Side-chain replacements in a minibinder directed at TusD

The binder covered a surface of TusD, a sulfurtransferase complex subunit from a Gammaproteobacteria bacterium, formed mainly by the C-terminal strand and a neighbouring helix. All structures and outcomes described here were computed, not measured, and real binding may differ.

Target sequence: MTTKTISLLVQGSPFSSQACIHALDFAKATIRKGHKLFRVFFHKDGVLNANCPYHLPFDERDMQQEWIDFATECNMKLFICVAACERRGLQIPRALEVNYPFQFAGLGQLTEAMVESDRLVAFL

Starting binder, 64 residues: EIKINFELFDFLMEIGNFYGFPEIEILGAESSEDDDFVSERYKLRDKNGNIVEITVTEKKKKKQ

In silico complex, binder last:
């Protein structure tokens, strides 16, 4: 087995794309296969995944909570692009950063992930 | 016929097969490359009929 360092870039909206679902399943599989997961970065419309506070019907997945559970289990931060939030007029609640594994970041943290990783996998 | 980079695609499928990727239909692939990175963008259809767009980017090795 050749261990690789992998970073994920989530760009798709939770309201119009399956990107969030596929990225989470890919993240779990990456760790299960024995690779290293360096960073998960939400950019473009993907930042909406951090600001999705409504309760879903009983039989639907709560993707925000699933990402929180995953990040917590892996002792990872979920990076949210500040500039992408600003361009969309979004105010992400500070509670998500204080009480949950989210971290607001600039594109420098994405650039770092590209340099530090063998592969970057983007989900649109 | 779709022309794909099998090294990058095999990587994607190796990891993705665990959670259901074997039922994914490839609709298209586009390659791009610069001095530092090679990328391939896939347009896929999953088992539920949803369109999935994934880009795999690899850092090029440099010999000194």

The binder's third strand paired with the target's, with backbone hydrogen bonds joining E53, T55 and T57 to target L124, A122 and L120. Its first helix laid F11, L12, I15 and Y19 around target F26. Each variant was made from, and compared with, the best design so far, called the incumbent.

The first variant combined F37->W, where the second strand touched target M114, with T57->W, whose backbone bonded to target L120. It ranked about the same as the start and was not kept. W37 still met M114 and W57 added packing against L120, so the extra bulk seemed tolerated but unrewarded.

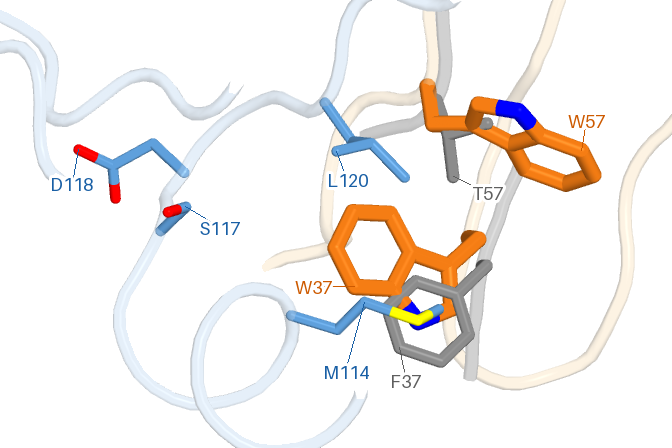
T57->W and F37->W near target M114 and L120, with old side chains gray, new ones orange and target residues blue. Only one of the repeated predictions is pictured each time, with dashes for its possible hydrogen bonds; the text counts only contacts that most of the models share.

Next came I2->L, in a loop without lasting target contact, and T55->I, at the backbone bond to target A122. This variant outperformed the start in silico and became the incumbent. I55 kept the bond and rested against target L124, which binder E53 no longer packed against, while binder F11 reached target V121. Nonpolar cover for L124 may have helped, but neither replacement was tested alone.

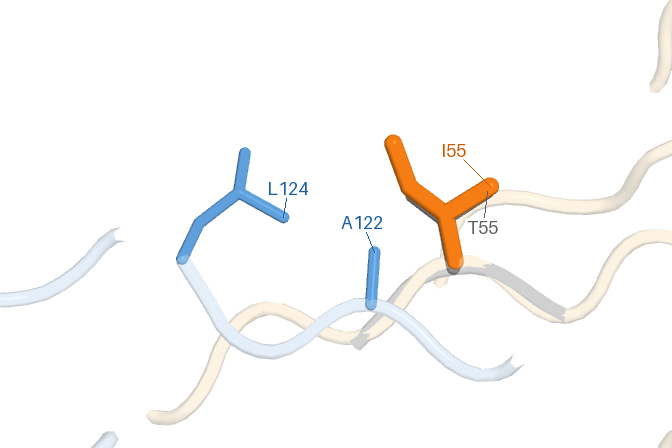
T55->I beside target A122 and L124.

Y19->N altered a helix residue lying against target D25, F26 and A29. With it came D46->S and I54->M, at strand positions that grazed target H22 and contacted target F123, respectively. The combination ranked worse. N19 only brushed D25, S46 brushed target Q18, and M54 retained F123. Loss of the broad aromatic ring was a plausible cause.

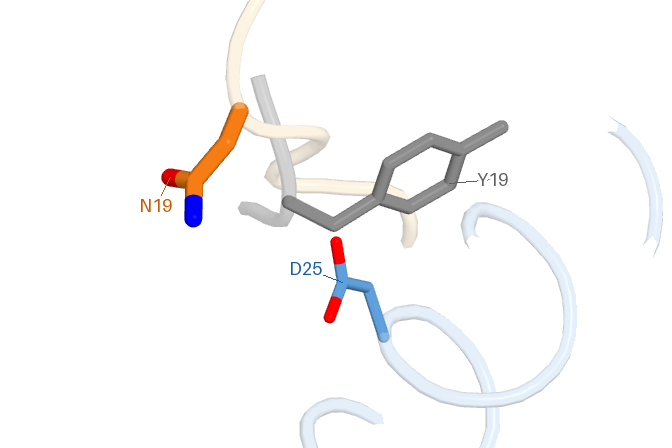
Y19->N near target D25, with the old binder superposed on the new pose.

The following variant carried E14->Y, I55->L and K59->Y. In the helix, E14 had formed a salt bridge with target K33; on the strand, I55 had touched target L124 and K59 had hydrogen-bonded to the backbone of target V115. Together the replacements were predicted to weaken binding. These interactions disappeared, although Y14 still touched K33 and Y59 met target M114 and L120. The aromatic packing apparently did not repay the losses.

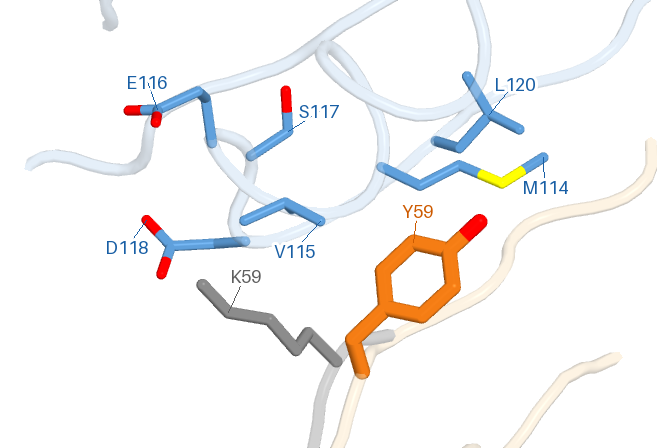
K59->Y among target M114, V115, D118 and L120.

L27->I, in the first strand and clear of the target, was joined by I55->T, a reversion beside target L124, and E58->K, at a salt bridge with target R119. The ranking hardly moved, and the incumbent stayed. T55 lost L124, binder E53 regained packing there, and K58 touched R119 without the bridge. Neither the isoleucine nor that charge pair therefore appeared indispensable.

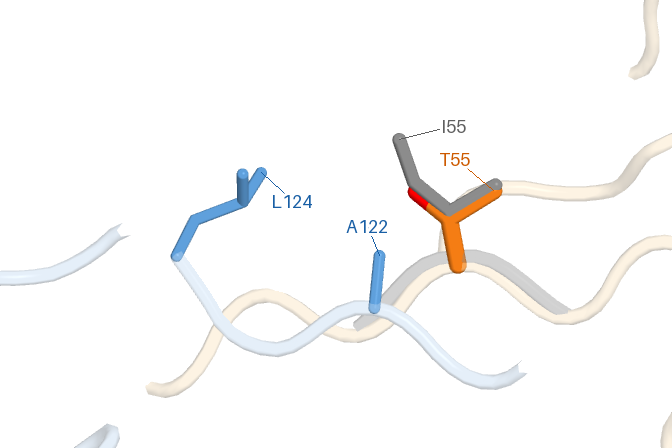
I55->T beside target A122 and L124.

F11->Y added a hydroxyl to a ring seated against target I6, R119 and V121, and E53->K reversed a charge where the backbone paired with target L124. The pair underperformed in silico. Y11 exchanged V121 for target F26 and H35, and K53 added packing on L124. The contacts offered no clear explanation, though burying a hydroxyl in a largely nonpolar site may have been costly.

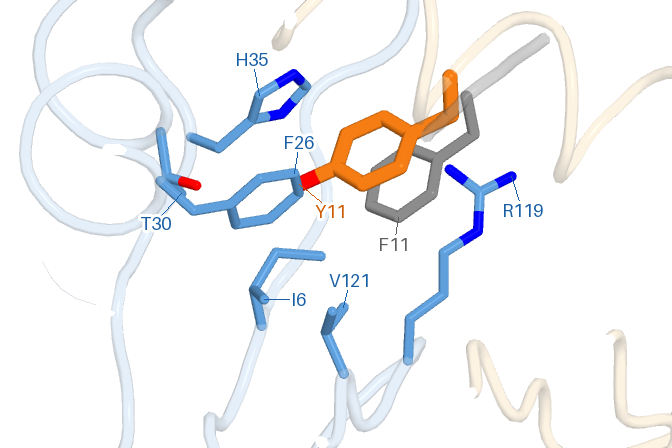
F11->Y among target I6, F26, H35, R119 and V121.

Y19->F removed the hydroxyl from the ring covering target D25, F26 and A29, while I54->R changed the residue against target F123. These replacements were expected to hurt. F19 kept only D25. R54 retained F123 and hydrogen-bonded to target H22, but binder V52 and N50 lost target H22 and Q18, respectively. A long, charged side chain may have disturbed local packing, although its effect could not be separated from that of F19.

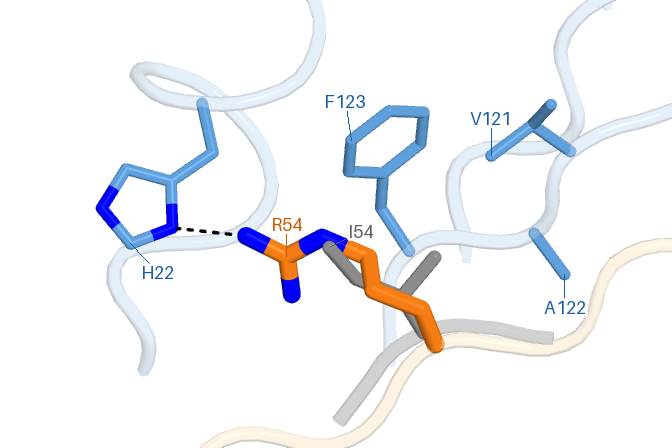
I54->R near target H22 and F123.

Within the helix, L8->F enlarged a residue touching target R119, and E14->D shortened the acid paired with target K33. No appreciable change in rank followed, and neither was retained. F8 still met R119 and D14 kept the salt bridge, though not the packing, suggesting that the main interactions survived.

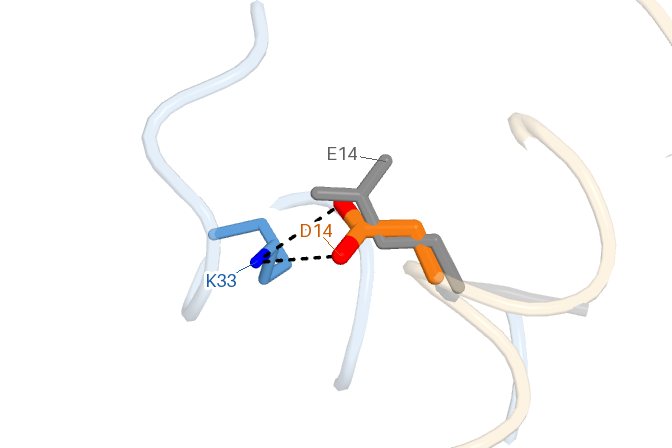
E14->D beside target K33.

Another variant brought together D46->E, which had only grazed target H22, N50->D, next to target Q18, and E58->M, at the salt bridge with target R119. It ranked better, and all three replacements passed into the new incumbent. E46 hydrogen-bonded to H22, D50 stayed against Q18, and M58 lay along R119 without a charge pair; binder E14 also gained a hydrogen bond to target H35. Glutamate's reach or methionine's fit against the arginine stem might have contributed, but no single replacement could be credited.

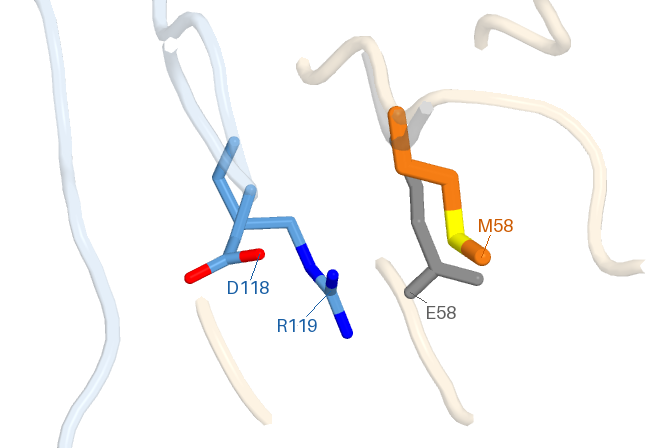
E58->M beside target D118 and R119.

L12->Y, against target F26, was then combined with F18->E, against target A29, R32 and K33, and K63->S, in a loop with no stable target contact. The variant underperformed the new incumbent in silico. Y12 still touched F26 and E18 formed a salt bridge with R32, but E18 no longer reached K33, and binder F21 lost target H22. Either helix replacement could have been responsible.

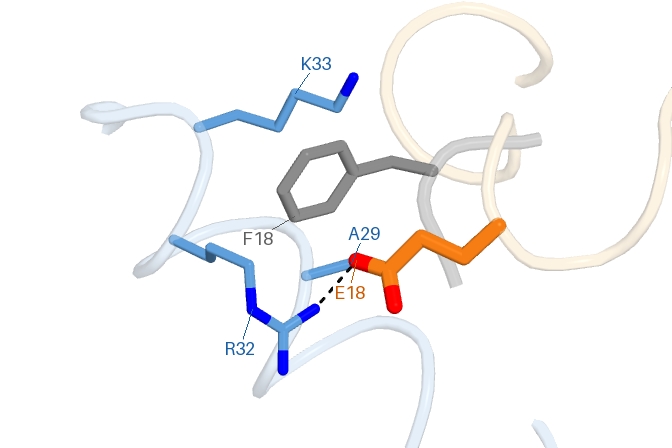
F18->E near target A29, R32 and K33.

L12->Y and F18->E were also tried without the loop replacement, again changing the contacts with target F26 and with target A29, R32 and K33. This pair ranked worse, so the decline did not require K63->S. E18 kept the phenylalanine's partners and bridged to R32, while binder E14 lost its bond to target H35. The contacts did not reveal which replacement carried the cost.

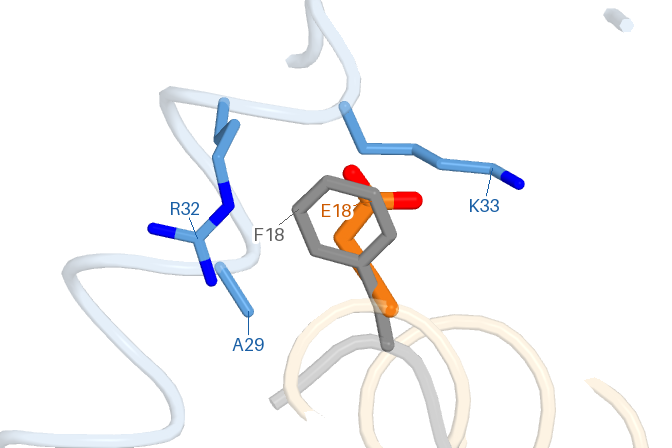
F18->E with target A29, R32 and K33.

F18->E, at the same site over target A29, R32 and K33, was next paired with D35->K, in a loop that did not steadily touch the target. The result was roughly level with the incumbent, which remained. E18 lay against A29 and K33 and formed a salt bridge with R32. An acid seemed an adequate substitute for the ring on this basic patch, which implicated L12->Y in the preceding declines.

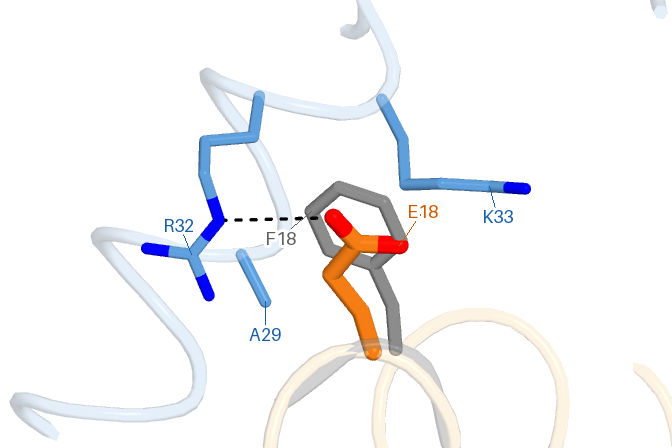
F18->E alongside target A29, R32 and K33.

In the sheet, E46->D shortened the hydrogen-bond partner of target H22, I54->L reshaped the contact with target F123, and T57->M changed a residue paired with target L120. The variant performed comparably in silico and was set aside. D46 still bonded to H22, L54 touched target V121 as well as F123, and M57 kept its backbone bond. The longer acid was thus apparently unnecessary for reaching H22.

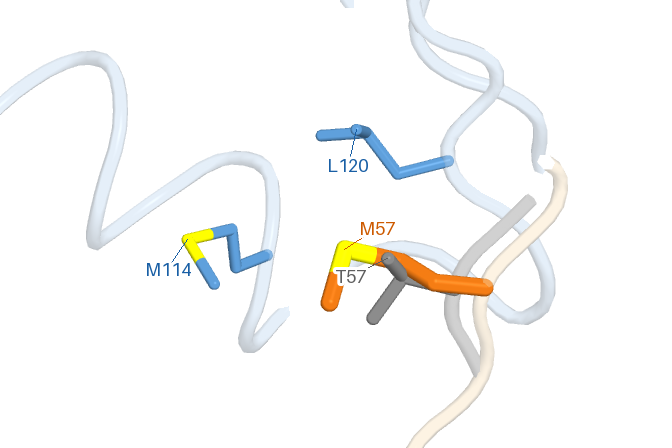
T57->M near target M114 and L120.

E7->I, E14->D and I15->R all lay in the helix. E7 had bridged to target R119, E14 had engaged target K33 and H35, and I15 had sat among target F26, A29, T30 and K33. This set was predicted to weaken binding. The binder shifted, with R15 pairing with target D25, D14 pairing with target R32, and I7 touching F26 and R119. Binder F11 lost target K4, I6 and R119. Arginine probably suited the nonpolar seat poorly and displaced the helix, though it was not tested alone.

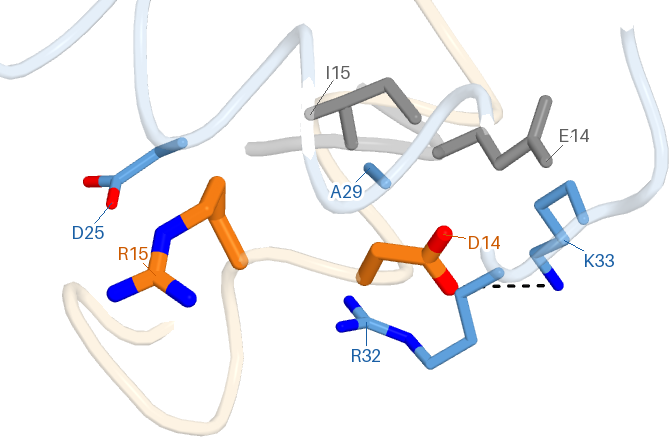
I15->R and E14->D near target D25, A29, R32 and K33, with the old binder superposed on the new pose.

L12->Y, beside target F26, was then accompanied by K43->I, a second-strand position without persistent target contact. The variant ranked worse. Y12 held on to F26, but binder Y19 lost it, and binder E14 and F21 lost their interactions with target H35 and H22, respectively. Every variant containing Y12 had underperformed, suggesting that the larger ring crowded its neighbours.

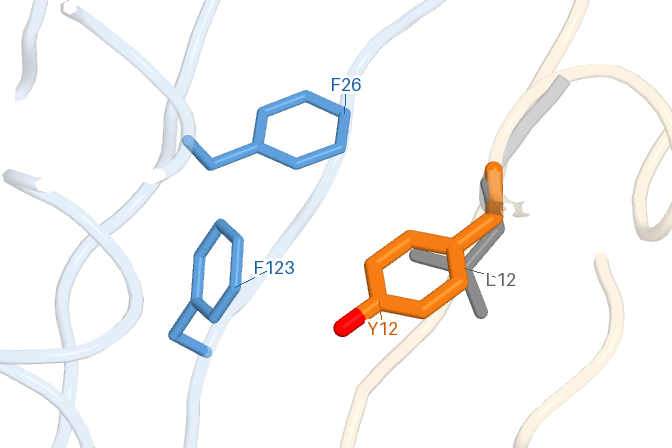
L12->Y near target F26 and F123.

I26->L, in the first strand and away from the interface, was tested with I54->V, against target F123. They were expected neither to help nor to hurt, and were not carried forward. V54 still reached F123, consistent with a site that accepted several branched nonpolar side chains.

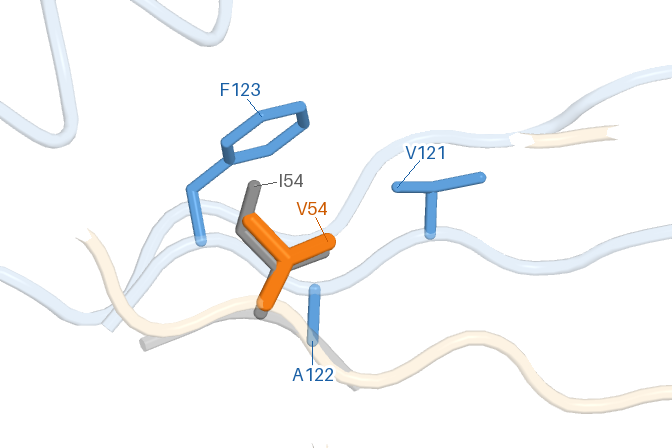
I54->V beside target V121, A122 and F123.

R41->K and I55->V changed strand residues that both rested against target L124. The ranking was essentially unchanged, leaving the incumbent in place. Both new residues maintained that contact, and V55 kept the backbone bond to target A122, presumably because each preserved its predecessor's chemical character.

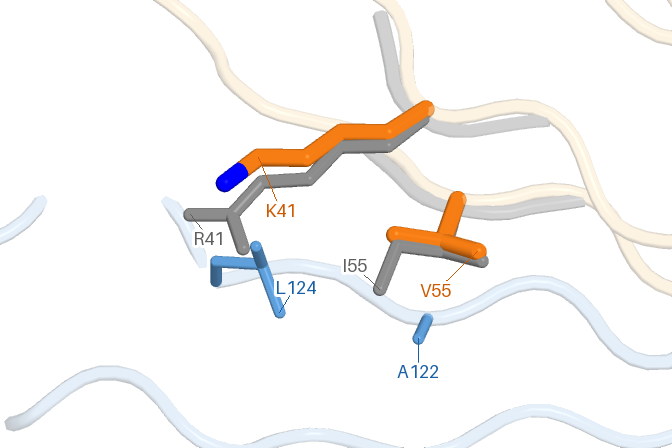
I55->V and R41->K near target A122 and L124.

E7->D shortened the acid paired with target R119, F11->D replaced the ring against target K4, I6, F26 and R119, and Y19->K replaced the one that covered target D25, F26 and A29 and bonded to target H22. In silico, the combination underperformed. D7 and K19 made no lasting target contact, D11 formed a salt bridge with R119, and binder I15 lost target A29 and K33. A relocated charge pair probably could not make up for the missing aromatic packing.

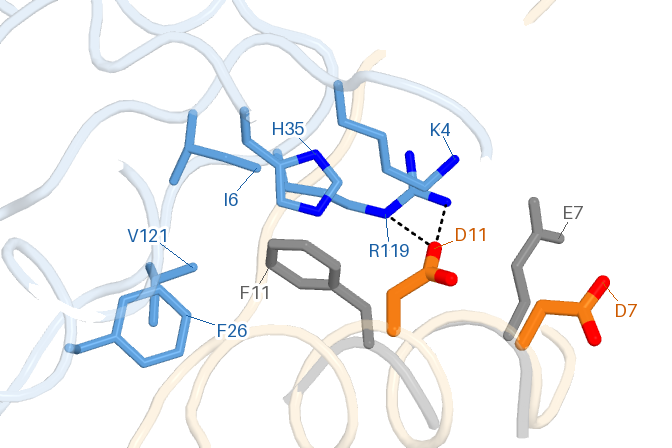
F11->D and E7->D among target K4, I6, F26 and R119.

The best design overall carried I2->L, D46->E, N50->D, T55->I and E58->M. It ranked better than the start, and its interface was predicted with confidence.

Final sequence: ELKINFELFDFLMEIGNFYGFPEIEILGAESSEDDDFVSERYKLREKNGDIVEIIVTMKKKKKQ

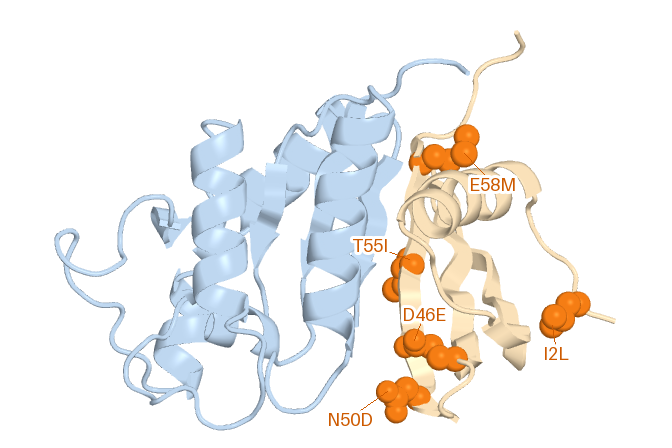
The final complex, with the target pale blue, the binder pale orange and side chains that differ from the start as orange spheres.

The predictions favored a binder that paired its backbone with target L120, A122 and L124 through positions 57, 55 and 53, and that covered the area around target F26 with a largely nonpolar helix face. On the binder's helix they favored phenylalanine at 11, leucine at 12, isoleucine at 15 and tyrosine at 19. The strand was more permissive, accepting isoleucine, leucine or valine at 54, against target F123, and beta-branched residues at 55, beside target L124.

Around this core, the preferred design placed acids at binder positions 7, 14 and 46, facing target R119, K33 and H22, respectively. Position 18 accepted phenylalanine or glutamate, and position 58 needed no salt bridge. The replacements to avoid, all inferred from variants with several changes, were tyrosine at 11 or 12, charged residues at 11, 15 or 54, and loss of the tyrosine at 19. New salt bridges were not predicted to compensate for disrupted core packing.